The target is the RNA-binding protein EDD69_11650, or possibly one domain of it. The binding site spans helices, strands and loops, and the starting design is a 73-residue minibinder.

Target sequence: MSYEKVSQAEKIVVGTKQTVRALKEGKVQEVVVAEDADPAIVDKVISLANENNIPVLKVDSMKKLGKVCGIQVGAATVGIIR

Starting binder: DKELEEIREEVRDDLKEFAAYEKDKKEFVFRVNFLHLFKSRFLRIFARARMTRDKDGEIDVDILRMRVRPDHQ

Backbone model:
Amino acid sequence: MSYEKVSQAEKIVVGTKQTVRALKEGKVQEVVVAEDADPAIVDKVISLANENNIPVLKVDSMKKLGKVCGIQVGAATVGIIR
Amino acid sequence: DKELEEIREEVRDDLKEFAAYEKDKKEFVFRVNFLHLFKSRFLRIFARARMTRDKDGEIDVDILRMRVRPDHQ
Repeated sequence: MSYEKVSQAEKIVVGTKQTVRALKEGKVQEVVVAEDADPAIVDKVISLANENNIPVLKVDSMKKLGKVCGIQVGAATVGIIR
Repeated sequence: DKELEEIREEVRDDLKEFAAYEKDKKEFVFRVNFLHLFKSRFLRIFARARMTRDKDGEIDVDILRMRVRPDHQ
């Protein structure tokens, strides 16, 4: 389950801007996006990940994704770092 | 110093994204512990912040406390 990949990862970045920055620097192993996120927020990161041949994994809840990331708020995007 | 202020500004913007997903709240305090990529370096950020949302939906985030450490993991 993709939540476990996030919780077991040694390094992650949280948020769309940080994930985009990490993708541009070649530091991302996988991207996780929440299905209940606004498409306008996540479409850019999905497109960039695909352009860089980085897998995009889907989870169903921004609230749960934020929780496993250790923040007290929701998260739309997480970048798992190599 | 100038570098710390740059980090704070970037973190504040990140926190605005995170806080925006709490659509039912107009004001709340929250804590984060997350990795921030800054000038090709990973920094561990511990922050406490307050979000406020005005009647037009515009979000403001005020960083109440922030601690920055090099990432050693």

The target offers nonpolar side chains such as V14, I41, M62, I71 and V73, along with a largely polar helix bearing T16, K17, Q18, R21 and E25. None of these binders has been made or assayed, so all structures and outcomes are computed. Each mutant is compared with its parent, the best design so far.

## The first helix and strand

What happens with D14K, E17G, F18H and F30H? Binder D14 grazes target K17 and Q18, E17 hydrogen-bonds to target T16, and both phenylalanines rest on target V73.

The predicted effect is strongly negative, and no reliable bound arrangement emerges. Removing hydrogen bonds while making nonpolar contacts more polar is a plausible cause.

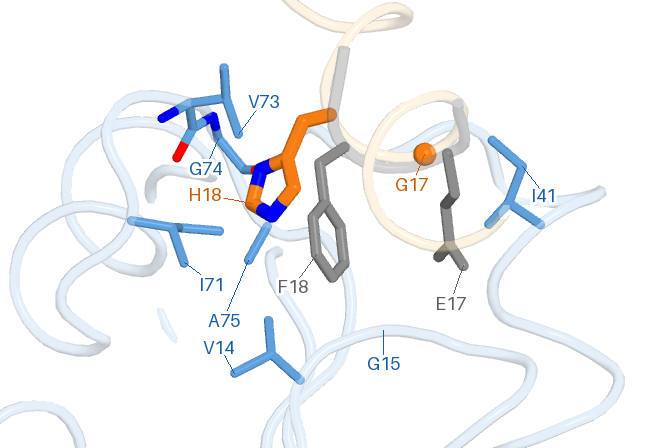
F18H and E17G overlaid on the parent's pose near target V14, G15 and V73, with old side chains gray, new ones orange and target residues blue. Here and below, any dashes link polar atoms that lie close in one sampled model; some don't hold up in repeat predictions, and the text doesn't count them.

## Proline and aspartate

How do D14P and N33D fare? Both old residues make only glancing contact, binder N33 with target C69, G70 and I71.

The mutant ranks worse. Neither new residue holds a contact, and binder R31 loses its backbone-to-backbone hydrogen bond with target Q72. Proline may also distort the helix.

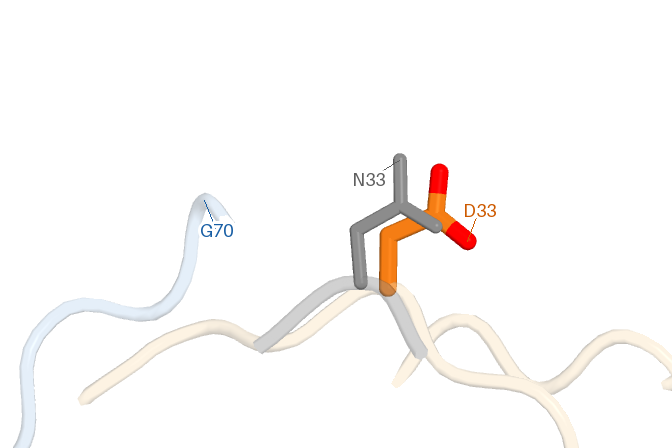
N33D beside target G70.

## Moving the aromatic rings

What follows from D14E, Y21V, E22F and F38K? Binder Y21 sits against target I41, M62 and G74 to A76, E22 touches target V73, and the other two are peripheral.

Predicted binding is essentially unchanged. V21 keeps only target M62 and G74, but E14 hydrogen-bonds to target Q18 and F22 meets target K63 and V73. Gains may offset losses.

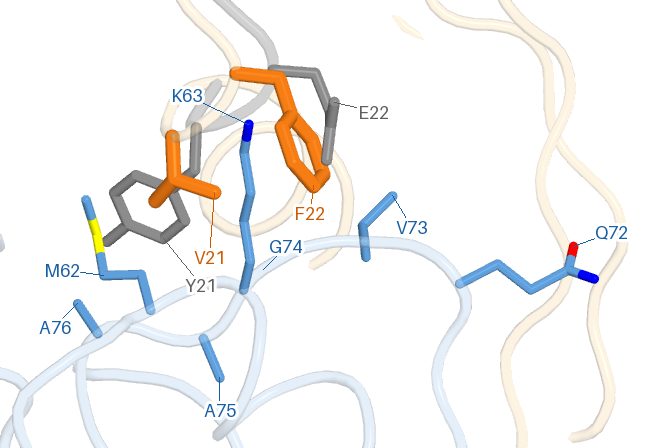
Y21V and E22F near target M62, K63 and V73.

## Facing the target helix

Do E22D, L37N and S40Q help or hurt? Binder E22 touches target V73, L37 lies across target R21, A22, E25 and K27, and S40 hydrogen-bonds to target E25.

They are expected to hurt. N37 hydrogen-bonds to target E25 but packs only against target R21, while D22 and Q40 make little contact. A new polar bond apparently cannot repay the lost packing.

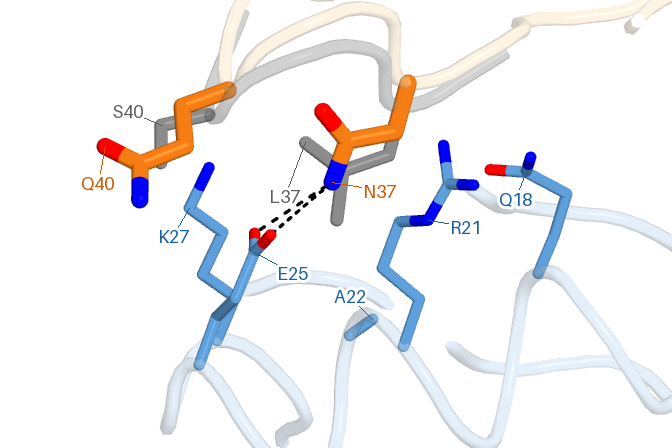
L37N and S40Q facing target R21, E25 and K27.

## Exchanging ring side chains

What about F18L, Y21F and H36F? Binder F18 contacts target V14, I71 and V73, Y21 occupies the pocket by target I41 and M62, and H36 leans on target Q18.

Predicted binding is improved, and this mutant becomes the parent. F21 and F36 keep their predecessors' contacts, while L18 gives up target I71. Shedding the tyrosine hydroxyl may suit the nonpolar pocket, though no replacement is tested alone.

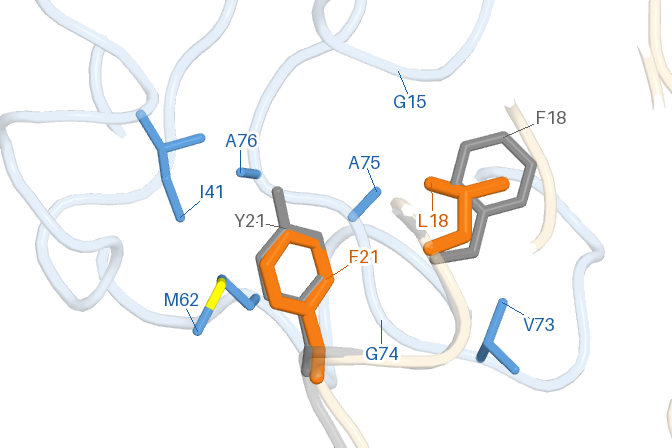
Y21F and F18L among target I41, M62 and V73.

## Asparagine and glycine

Do D14N and A20G matter? Binder D14 only brushes target K17 and Q18, and A20 has no lasting contact.

The pair is favored by the calculation and carried forward. N14 hydrogen-bonds to the backbone of target V14, and binder D13 regains a salt bridge with target K17, while G20 stays out of contact. Unlike aspartate, asparagine can donate a hydrogen bond, which may contribute.

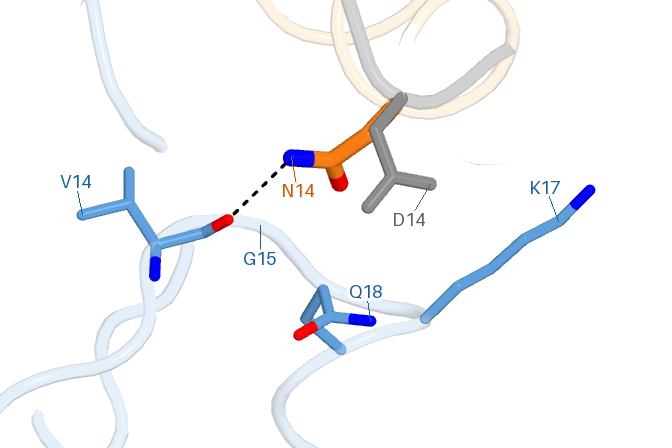
D14N near target V14, K17 and Q18.

## The third strand

What do D60S and R67I do? Neither binder position has a steady contact with the target.

The ranking stays about level, so the parent is kept. Binder F34 picks up target V14, but both new residues remain off the interface, consistent with the neutral result.

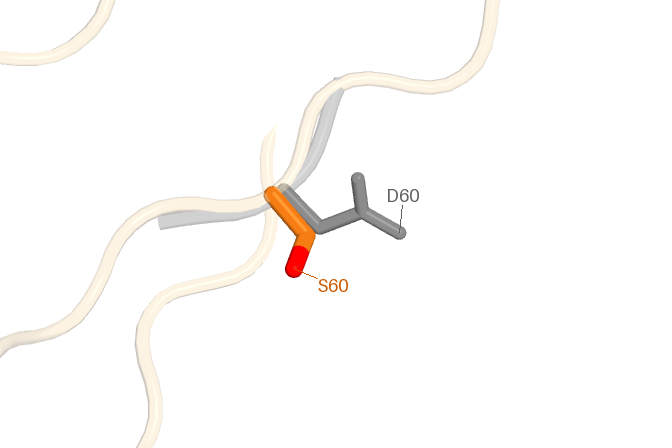
D60S, with no target residue close enough to show.

## A ring and a charge

How does the binder take F30Y and D71M? Its F30 lies on target V73, and D71 forms a salt bridge with target K11.

The mutant ranks far worse. Y30 still touches target V73, but M71 cannot form the salt bridge, and binder R31 loses its backbone pairing with target Q72. Either loss could be responsible.

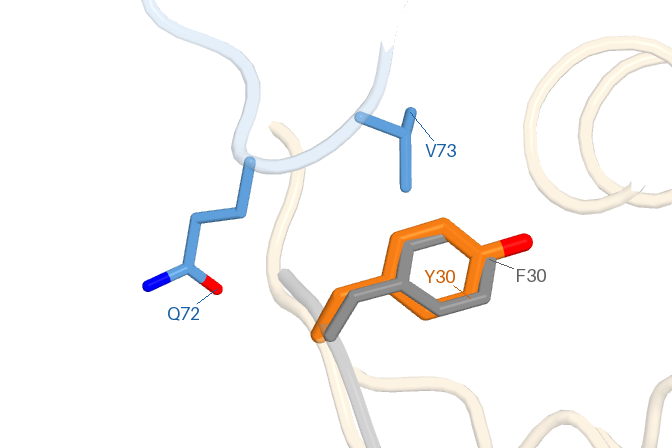
F30Y beside target Q72 and V73.

## Positions 17 and 19

What comes of E17M and A19V? Binder E17 hydrogen-bonds to both the side chain and backbone of target T16, while A19 skims target V73.

Predicted binding is sharply reduced. V19 now packs against target V73, but M17 holds no contact, and binder D13 loses its salt bridge. Methionine's inability to replace the carboxylate's hydrogen bonds is a likely cause.

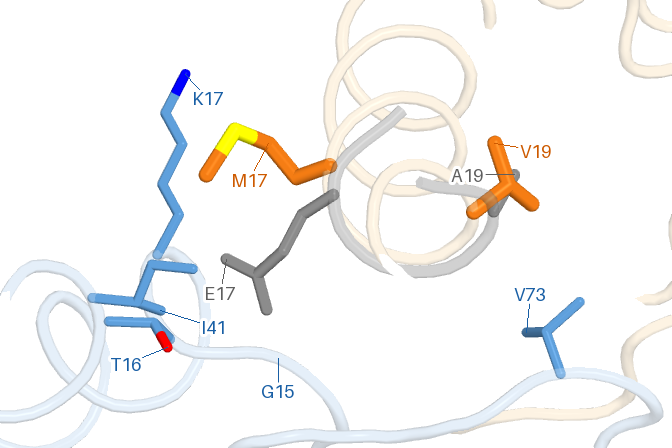
E17M and A19V near target T16, K17 and V73.

## A pair of methionines

What if E17M comes with F21M? In the parent, E17 grips target T16 and F21 fills the pocket.

The calculation strongly disfavors this pair. M17 again loses contact, the binder's D13 salt bridge breaks, and M21 misses target M62 and G74. The shared E17M points to the glutamate's importance without isolating it.

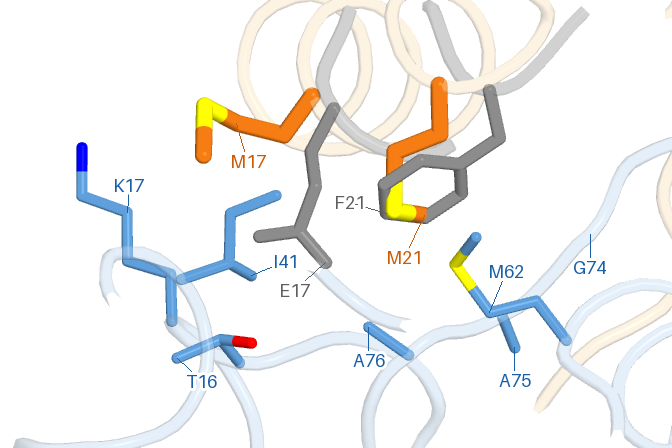
F21M and E17M near target T16, I41 and M62.

## Positions 4, 40 and 46

How do L4M, S40G and F46K compare with the parent? Of these binder residues, only S40 has a steady contact, its hydrogen bond to target E25.

The predicted effect is neutral, and the parent stays. G40 loses that bond, suggesting it is dispensable, while M4 and K46 remain off the interface.

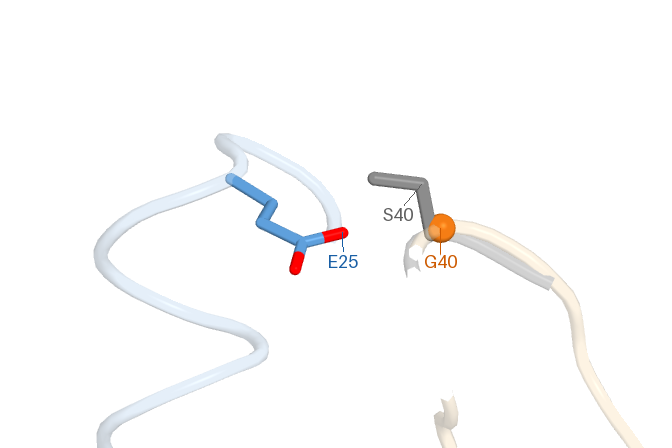
S40G beside target E25.

## An amide at position 21

What results from N14T, F21Q, K55G and D56K? Binder N14 bonds to the backbone of target V14, F21 fills the pocket, and the two loop residues lack steady contacts.

This mutant ranks worse. T14 loses the hydrogen bond, and Q21 trades the ring's packing for a bond to the backbone of target A76, probably a poor exchange in nonpolar surroundings.

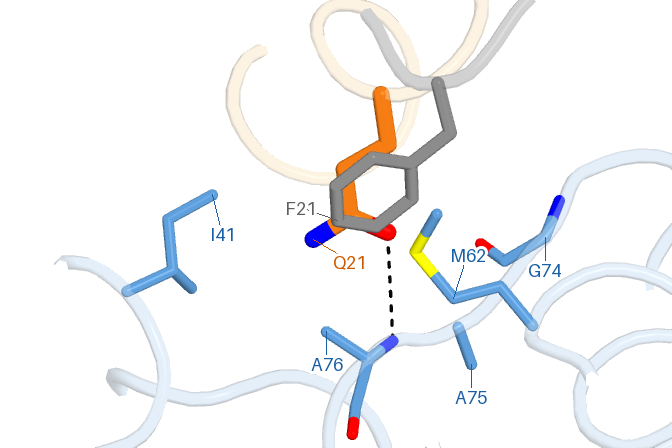
F21Q among target I41, M62 and A76.

## A loop and a strand

Does combining S40G, E58K and R67I shift anything? Binder S40 bonds to target E25, while the others do not engage the target.

Predicted binding is about the same, so none is retained. G40 merely grazes target E25 and K27, and binder F34 gains target V14. Again the serine seems optional.

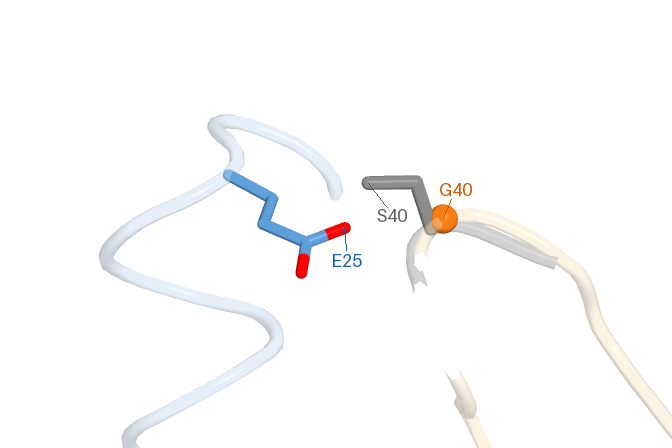
S40G opposite target E25.

## Adding the N-terminus

What happens when D1S joins S40G, D60S and R67I? Only binder S40 holds a contact, with target E25.

The predicted effect is positive, making this the new parent. No new contact explains it. The other three replacements appear in neutral mutants, but never all together, so D1S cannot take sole credit.

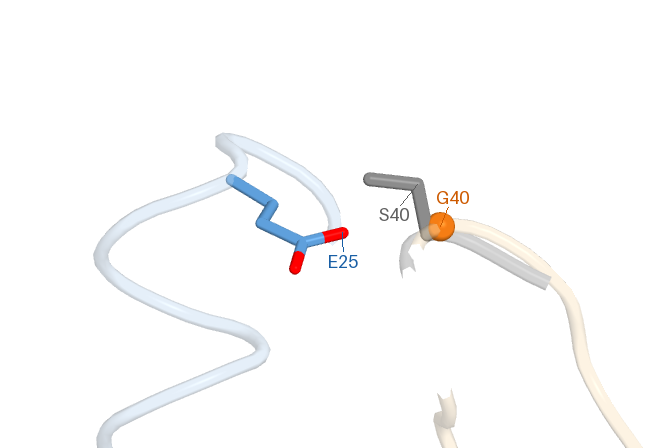
The S40G replacement near target E25.

## Revisiting positions 18 and 21

How do L18F, F21Y, R31N and I45A fare? Binder L18 touches target V14, V73 and A75, F21 fills the pocket, R31 pairs with target Q72, and I45 is off the interface.

They are expected to hurt greatly. F18 misses target A75, Y21 misses target I41, N31 scarcely reaches target Q72, and binder N14 loses its hydrogen bond. These losses may add up, and I45A might also loosen the binder's fold.

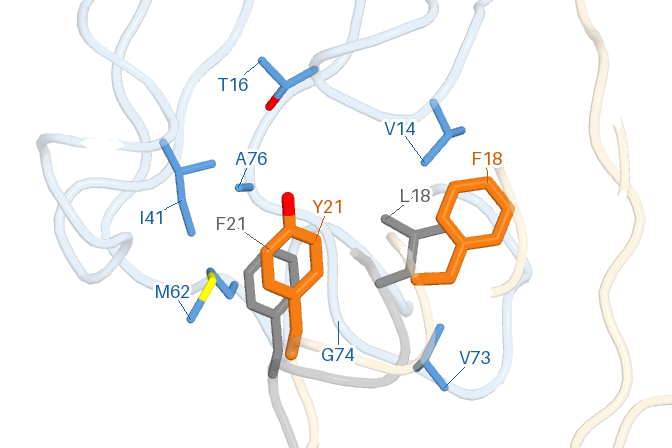
F21Y and L18F near target V14, I41, M62 and V73.

## Alanine at position 21

What do F21A, E27G, F34I and E58K bring? Binder F21 spans the pocket, F34 brushes target V14 and I71, and neither glutamate holds a contact.

Predicted binding is reduced. A21 reaches only target M62 and G74, and binder L18 loses target A75. An underfilled pocket may contribute, although the neutral valine mutant suggests that accompanying replacements matter too.

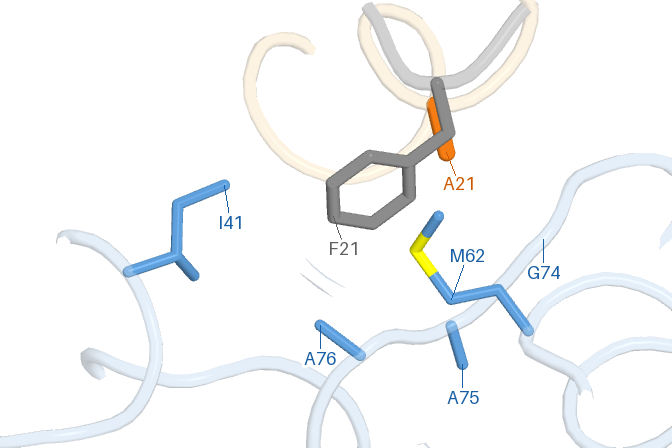
F21A beside target I41, M62 and G74.

## Across two strands

What is the effect of F30W, V32A, G40A and F42R? Binder F30 contacts target V73, V32 meets target I71, G40 is peripheral, and F42 nestles against target V13, K27 and I81.

The mutant is heavily disfavored by the calculation. W30 and R42 gain hydrogen bonds to the target backbone, but packing fades at binder positions 32 and 42, and R31 loses its backbone pairing. R42 also brings positive charge near target K27, probably causing repulsion.

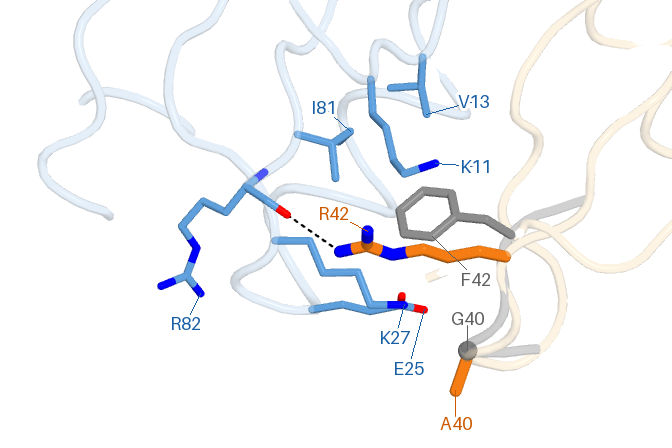
F42R and G40A near target V13, K27, I81 and R82.

## Aspartate and leucine

What happens with E17D and F36L? Binder E17 bonds to target T16, and F36 rests on target Q18.

The predicted effect is negative. L36 keeps its contact, while D17 bonds to the backbone of target T16 and K17 but loses the threonine side-chain bond. Binder L18 shifts its contacts, and F21 leaves target I41 and M62, suggesting that the shorter acid pulls the helix out of position.

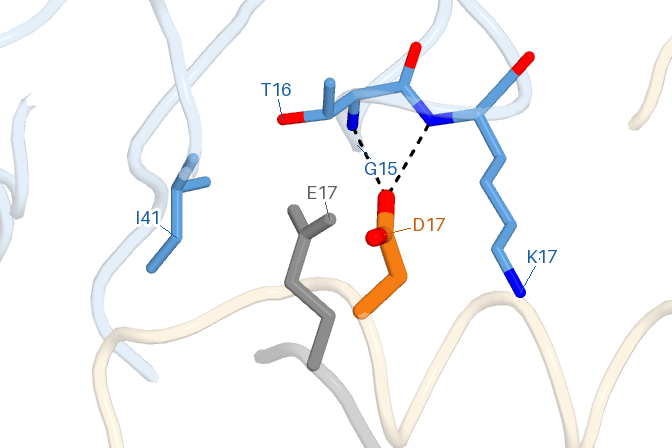
E17D near target G15, T16 and K17.

## What the target wants

The best design carries D1S, D14N, F18L, A20G, Y21F, H36F, S40G, D60S and R67I. It ranks far better than the start, with a confidently predicted interface.

Final binder: SKELEEIREEVRDNLKELAGFEKDKKEFVFRVNFLFLFKGRFLRIFARARMTRDKDGEISVDILRMIVRPDHQ

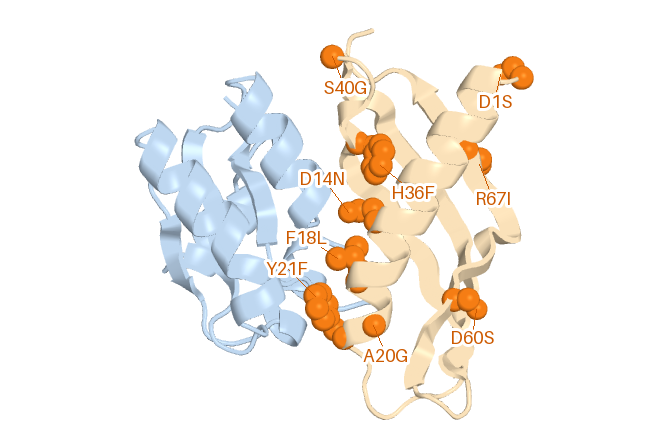
The final complex, with the target pale blue, the binder pale orange and side chains that differ from the start as orange spheres.

On the binder's helix, the predictions favor glutamate at 17 for target T16, asparagine at 14 for the backbone of target V14, and leucine at 18 with phenylalanine at 21 for the nonpolar patch and pocket. On its strands, they favor hydrophobic F28, F30, V32, L37 and F42, with R31's backbone paired to target Q72. Acidic E10, D13 and D71 complement target R21, K17 and K11, respectively, while binder position 40 can do without its hydrogen bond.

The predictions disfavor mutants that remove or shorten the acid at 17, put polar side chains in place of F21 or L37, set positive charge beside target K27, or disturb the backbone pairing. Because every mutant combines replacements, these preferences for single positions remain inferences.